# Designing a minibinder against LAMTOR3

The target is Ragulator complex protein LAMTOR3 isoform X1, from Gamasina.

Target sequence: MIALAEFEHVILQDVREQLQRMIKRVDGLNSIVFTDRDGVPVVKVSRNSQDQGFGFAKAEQMACSIASLTQAGRLQMGRPKYVISCKDSSQLICFNENQVFVHLFASSAATTGMLLCLEKELTALASDLSRVIDNS

Starting minibinder: EPLFEVVDLDQVPEPVDPDAEDQIVKIVFEKEEFNLVIVFQVVDGKLYIAIVRVPPENLDLEPLTIENLQ

Modelled complex:
């Protein structure tokens, strides 16, 4: 268990570092969170390194977005890709890769297109993380 | 009894907060020749729904609001 715990720590730290670089590349992107299907955070990074917690409202937003994306798959309208929520001058984008859900928290000033351009890189990181979770 | 019950889909989508003004949710579906975008927007406590087809290369979804689609 010690060796597995150290391996998971190395992977999570590498993911955190890559997410931090992505945040710096996109003005208005304030936080990136990877969760499981229940909305429980696995990895969380924020533009403000002093930001240490998530309020109940953000946790509820993530859970609602996961539910919306999951329910969208039942509409038989094609493959659901994104849920994009705009509220109170903020933007939340949610998509998933396997059992990992990716959440982008941004200001409404950030362009949706710039945020969606990160999907490919984020999907690769989520896929790496998903394999670590599955092999536990 | 109804064969098809859309209560969960006809009920206000979970991202929609009836107490929030100027709320909008977009769900993007991938299709072969276009993306289909369903726009849910709450204005003054009323829910509006629009369905829009966009080119698959168009990632600028910000203009897809009920006001702009009227």
């Amino acid at each position: 268990m010690i060796a597995l715990a150290e391996f998971e720590h190395v992977i999570l730290q590498d993911v955190r570092e890559q997410l931090q670089r992505m945040i710096k590349r996109v003005d208005g992107l304030n936080s990136i969170v990877f969760t499981d299907r229940d909305g429980v955070p696995v990895v969380k990074v924020s533009r403000n390194s002093q930001d240490q917690g998530f309020g109940f409202a953000k946790a509820e937003q993530m859970a609602c977005s996961i539910a919306s994306l999951t329910q969208a798959g039942r509409l038989q309208m094609g493959r659901p890709k994104y849920v994009i929520s705009c509220k109170d001058s903020s933007q939340l984008i949610c998509f998933n890769e396997n059992q990992v859900f990716v959440h982008l928290f941004a200001s409404s000033a950030a362009t949706t297109g710039m945020l969606l351009c990160l999907e490919k890189e984020l999907t690769a990181l989520a896929s790496d993380l998903s394999r670590v979770i599955d092999n536990s | 009894e109804p064969l098809f019950e859309v209560v969960d889909l006809d009920q206000v989508p979970e991202p929609v907060d009836p107490d929030a003004e100027d709320q909008i949710v977009k769900i993007v579906f991938e299709k072969e020749e276009f993306n289909l975008v369903i726009v849910f927007q709450v204005v003054d406590g009323k829910l509006y729904i629009a369905i829009v087809r966009v080119p698959p290369e168009n990632l600028d979804l910000e203009p897809l609001t009920i006001e702009n689609l009227q």

All structures here are predictions, and each mutation's effect on binding is computed from them rather than measured.

## The binder's loop near target T112

The first variant combines P56K and E62T, and is expected to leave affinity unchanged. Both sit in binder loops, and position 56 has no lasting contact with the target. E62 rests against target T111 and T112 and hydrogen-bonds to the T112 backbone. Threonine gives up the packing but keeps that bond and adds another to T112, possibly an even trade. The starting design remains the running best.

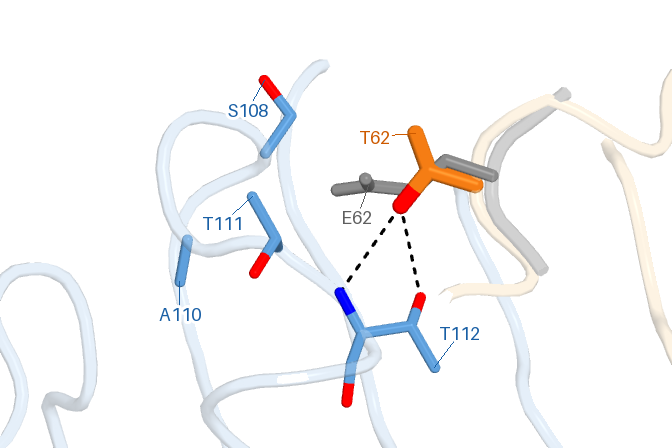
E62T near target A110, T111 and T112, with the old side chain in gray, the new one in orange and target residues in blue. In every panel, a dashed line is a polar contact in that particular model; some don't hold up in repeat predictions, and the text doesn't count them.

L61M is computed to be unfavorable and is dropped. The loop leucine only grazes target I84, T112 and L116, and the more flexible methionine holds none of them. Farther away, binder E30 loses its backbone bond and salt bridge to target R79.

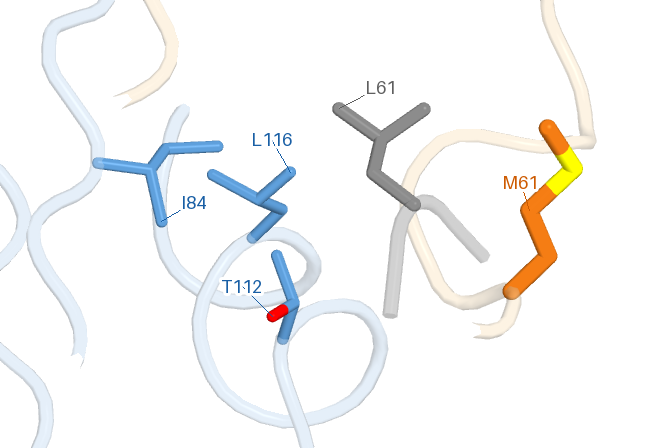
L61M beside target I84, T112 and L116.

## The paired strands

For A20E with K26W, the computed effect is neutral, so neither is kept. Position 26 lies in the binder's second strand, which pairs with a target strand through backbone hydrogen bonds. Tryptophan preserves the bond to target I84 and adds side-chain contact with I84 and C86. In the preceding loop, glutamate loses the contact A20 makes with target K87. A gain may be masking a loss.

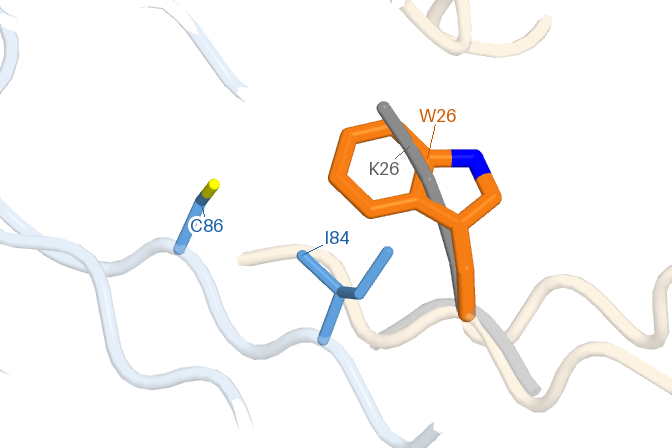
K26W with target I84 and C86.

Together, V25F, F29Y and E62H also make no difference to expected affinity and are set aside. On the binder strand, F25 extends valine's contact with target S85 to S68, V83 and I84. Y29 keeps the contacts with target A72, M77 and P80, reaches G78 and bonds to the A72 backbone. H62, however, only brushes target T112, so the strand's added contacts may be offset in the loop.

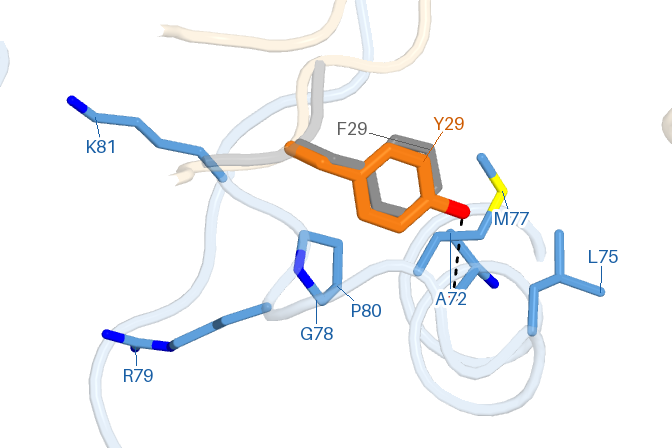
F29Y among target A72, L75, M77, G78 and P80.

K26F alone is expected to enhance affinity, and it becomes the running best. Phenylalanine retains the backbone bond to target I84 and lays its ring against that residue, a nonpolar contact that lysine lacks. The binder's loop also gains hydrogen bonds, from L59 to target T112 and from D60 to target T111 and G113. Covering I84 may help this neighboring loop settle.

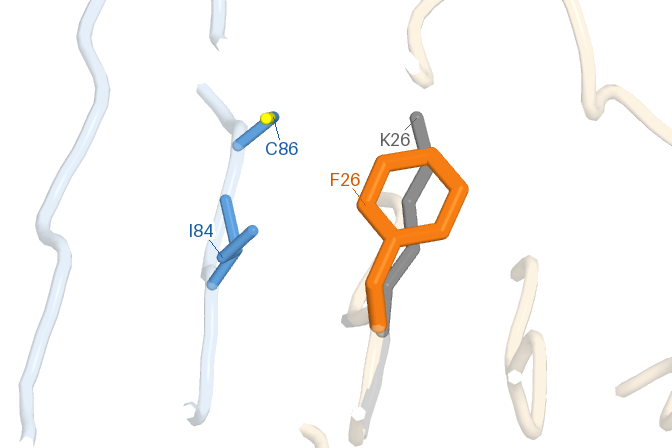
K26F next to target I84 and C86.

## Binder loop positions 59 and 61

The pair L59I and L61N is computed to be unfavorable and is discarded. L59 bonds through its backbone to target T112 and G113 and leans on target L116, whereas isoleucine only skims G113 and L116. N61 loses leucine's backbone bond to T112, and binder D60 lets go of target T111. The loop appears to loosen, though neither mutation can be blamed alone.

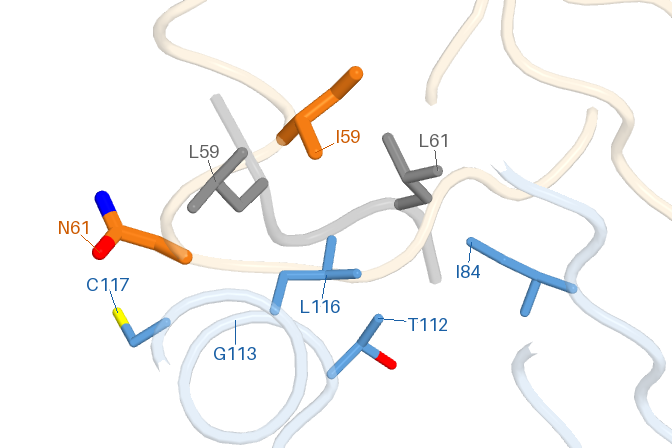
L59I and L61N near target I84, T112, G113 and L116.

At the same positions, L59K with L61Y is expected to enhance affinity. K59 preserves leucine's contacts, since its long hydrocarbon stem can still lie against target L116. It adds a hydrogen bond to target Y82, despite approaching the like charge of target K81. Y61 keeps the backbone bond to target T112 and sets its ring against T112 and I84, plausibly extending the nonpolar cover begun by binder F26. Both mutations enter the running best and share the credit.

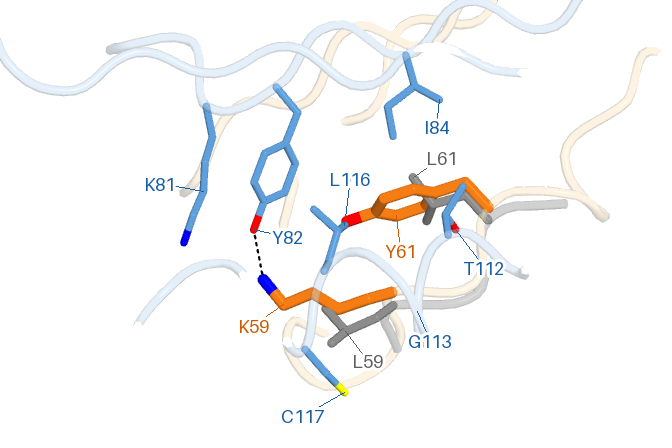
L59K and L61Y with target K81, Y82, I84, T112, G113 and L116.

## Around target I84 and K87

F26L is expected to reduce affinity, so phenylalanine stays. Leucine still bonds to and touches target I84, but other contacts disappear: binder I24 with target C86, binder I27 with target V83, and binder K59 with target Y82. Hydrophobicity alone seems insufficient here, and the ring's shape may help seat its neighbors.

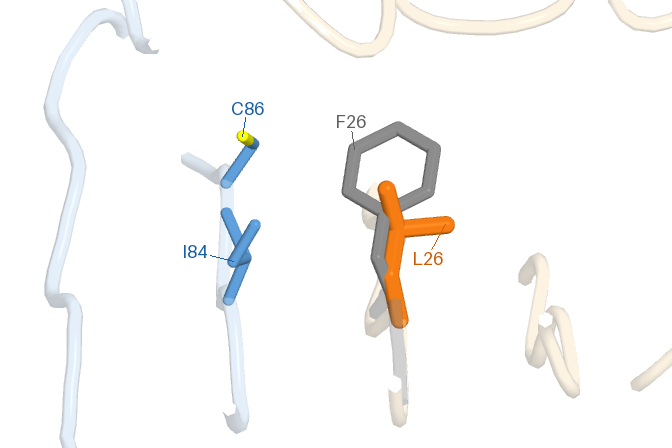
F26L beside target I84 and C86.

The computed effect of F34Y is neutral. Neither ring engages the target from this binder loop, so the added hydroxyl has no partner across the interface. The running best keeps F34.

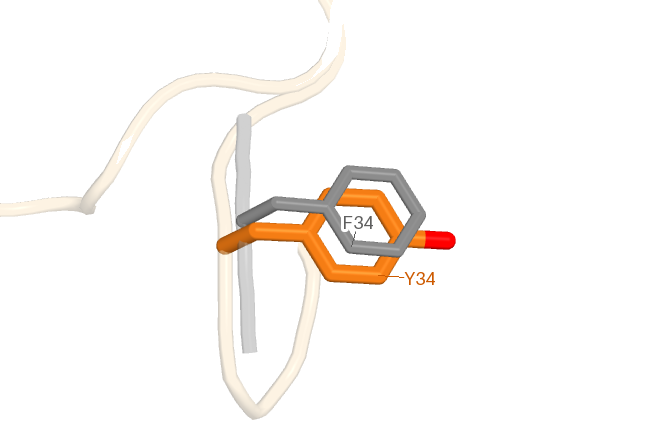
F34Y, with no target residue close enough to be drawn.

Combining A20D with F26K is computed to be unfavorable, and both are left behind. D20 forms a salt bridge with target K87, which alanine only grazes, but binder D17 loses its own bridge to that lysine. K26 keeps the backbone bond to target I84 without covering its side chain. The bonds from binder K59 to target T112 and binder D60 to target T111 also vanish, roughly reversing the effects of K26F.

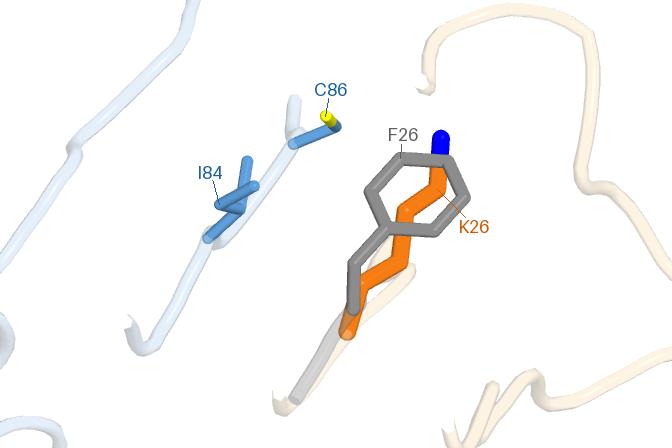
F26K near target I84 and C86.

A variant carrying E14L, V28Y and Y61N is expected to reduce affinity sharply and is rejected. In an early binder loop, L14 loses glutamate's faint contact with target C64 and S68. On the strand, Y28 keeps valine's backbone bonds to target K81 and Y82 and also reaches I84. N61 abandons target I84 and T112 for T111 and M114. Losing the Y61 ring is a plausible cause, but the incoming Y28 could also disturb the fit around I84.

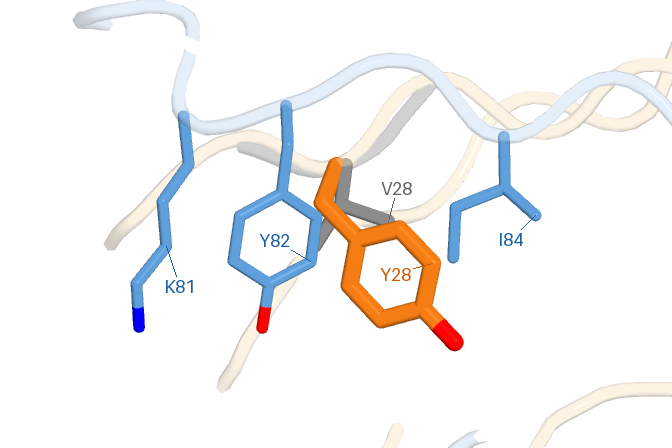
V28Y with target K81, Y82 and I84.

## The ends of the binder's pairing strand

The combination D22G, Q23L and I24V is computed to be favorable and becomes the running best. Positions 22 and 23, at the start of the strand, touch the target only lightly before and after. V24 retains the backbone bond to target C86 but loses isoleucine's side-chain contact. Binder D19 gains a backbone bond to target K87 and binder E62 a bond to target T112, while the D17 salt bridge and K59's bond to target Y82 disappear. These exchanges do not clearly explain the gain, although glycine's flexibility might ease the approach to K87.

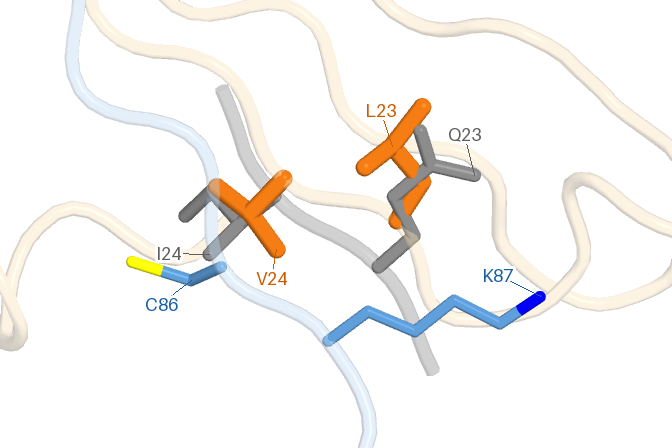
I24V and Q23L beside target C86 and K87.

At the strand's other end, E30I leaves expected affinity about where it is and is not adopted. Both side chains lie against target K81. Isoleucine removes a negative charge close to target E119, but without benefit, which suggests that this repulsion matters little.

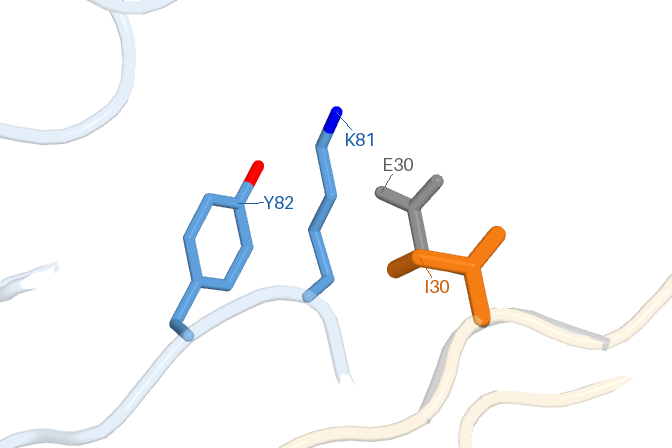
E30I near target K81 and Y82.

G22N with F26Y is computed to be strongly unfavorable, and the running best stands. N22 gains a hydrogen bond to target D88, while binder D19 loses its bond to target K87. Y26 holds target I84 but, unlike phenylalanine in the running best, misses C86. In the binder loop, the K59 bond to target G113 and the D60 bond to target T111 break. Lost flexibility at 22 or a poorly accommodated hydroxyl at 26 could be responsible.

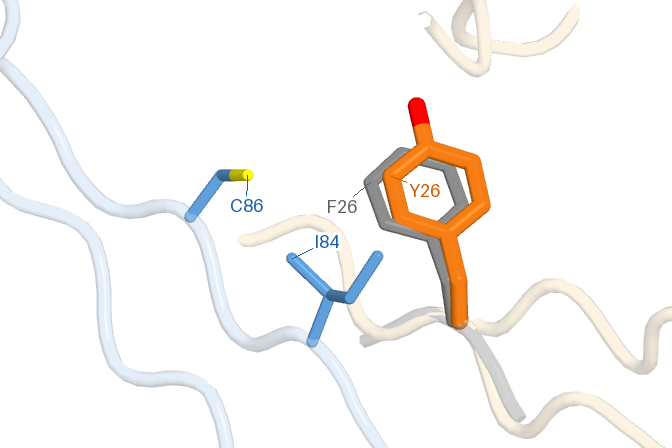
F26Y with target I84 and C86.

## Contacts with target C86 and T111 to G113

No change in affinity is expected from V24Q with D60F, and neither is retained. Q24 makes the same backbone bond to target C86 as valine. In the loop, F60 replaces aspartate's hydrogen bonds to target T111 and G113 with nonpolar contact against the same residues, apparently a fair substitute.

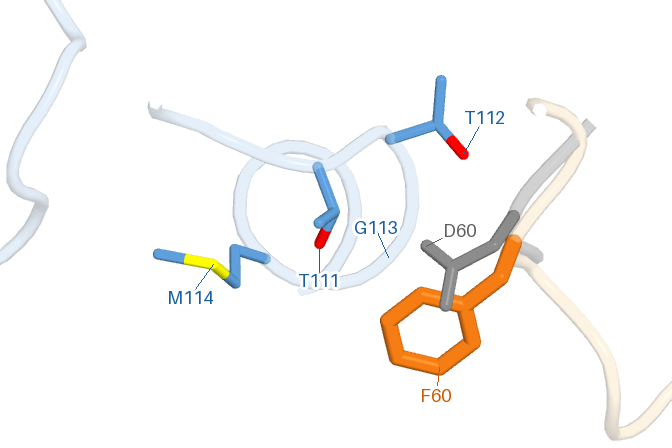
D60F beside target T111, T112, G113 and M114.

E62D is expected to reduce affinity, so glutamate stays. E62 rests against target T112 and bonds to both its backbone and its side chain. Aspartate, with the same charge but one methylene fewer, keeps none of this, and binder K59 also slips off target L116. Charge alone evidently does not suffice. Since earlier combinations tolerate threonine and histidine, both still touching T112, losing contact altogether may be the problem.

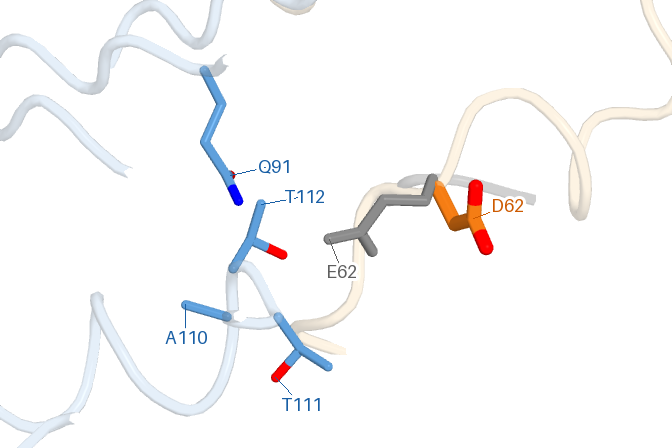
E62D near target Q91, A110, T111 and T112.

V24Y is computed to be neutral and is not carried forward. Tyrosine keeps the backbone bond to target C86 and adds nothing with its ring, while binder E62 loses a bond to target T112. As with glutamine, position 24 seems to contribute mainly through its backbone.

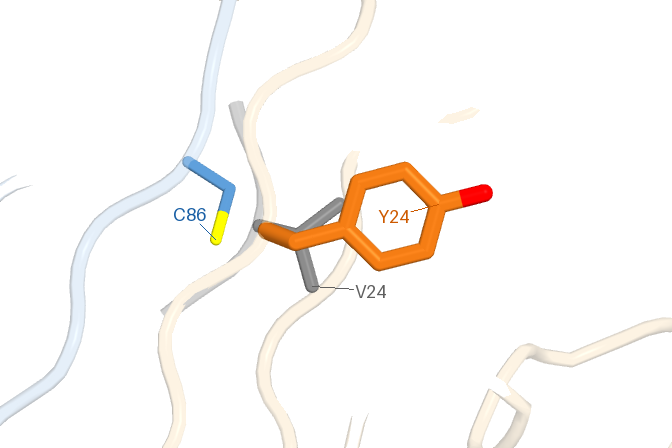
V24Y next to target C86.

Making L23V, E30N and Y61F together is expected to reduce affinity, and the running best is unchanged. V23 makes firmer contact with target K87, N30 stays against target K81 without the repulsion from E119, and F61 still covers target I84 and T112. Yet binder V25 loses target S85, and the bonds from binder K59 to target G113 and binder D60 to target T111 disappear. The mutated residues' own contacts do not explain the decline, so it cannot be pinned on the missing hydroxyl.

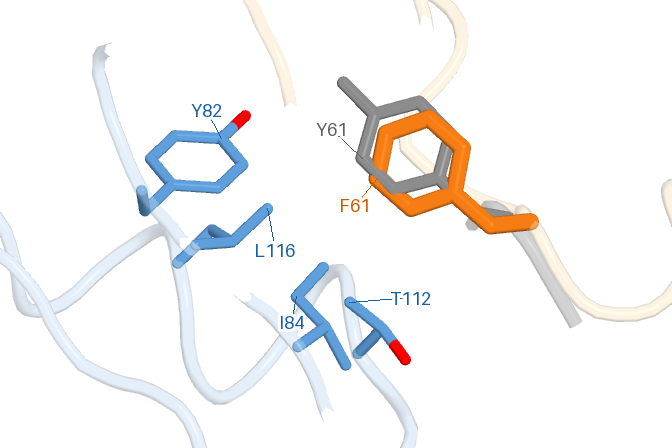
Y61F among target Y82, I84, T112 and L116.

## The resulting complex

The best design overall carries D22G, Q23L, I24V, K26F, L59K and L61Y. Its interface is predicted with confidence, and it is computed to be far more favorable than the start.

Final minibinder: EPLFEVVDLDQVPEPVDPDAEGLVVFIVFEKEEFNLVIVFQVVDGKLYIAIVRVPPENKDYEPLTIENLQ

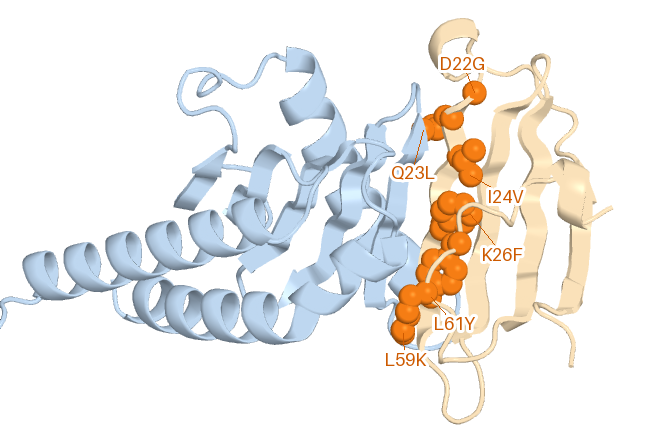
The whole final complex, with the target in pale blue, the binder in pale orange and side chains that differ from the start as orange spheres.

## What LAMTOR3 wants from a binder

The predictions favor a binder strand whose backbone pairs with target K81, Y82, I84 and C86, through binder positions 28, 26 and 24. Phenylalanine is the preferred side chain at 26, covering target I84 and C86. Nonpolar binder residues line the rest: V25 at target S85, I27 at A72 and V83, V28 at Y82, and F29, L36 and I38 around M77. Most of these are never mutated alone, so their ideal side chains remain open.

The predictions also favor a binder loop held against target T111 to L116. Lysine at 59 with tyrosine at 61 does best, with the tyrosine joining F26 over target I84. Position 60 accepts hydrogen bonding or ring contact, and glutamate at 62 keeps hold of target T112. G22, L23 and V24 are favored as a set, although 24 tolerates quite different side chains, and the single changes at 30 and 34 have little computed effect.

The clearest things to avoid are leucine or lysine at 26, methionine at 61 and aspartate at 62. Asparagine at 61, and G22N with F26Y, are also suspect, though seen only in combinations. Several unfavorable variants add a local contact while breaking the loop's hydrogen bonds, so the predictions favor changes that keep strand and loop seated together.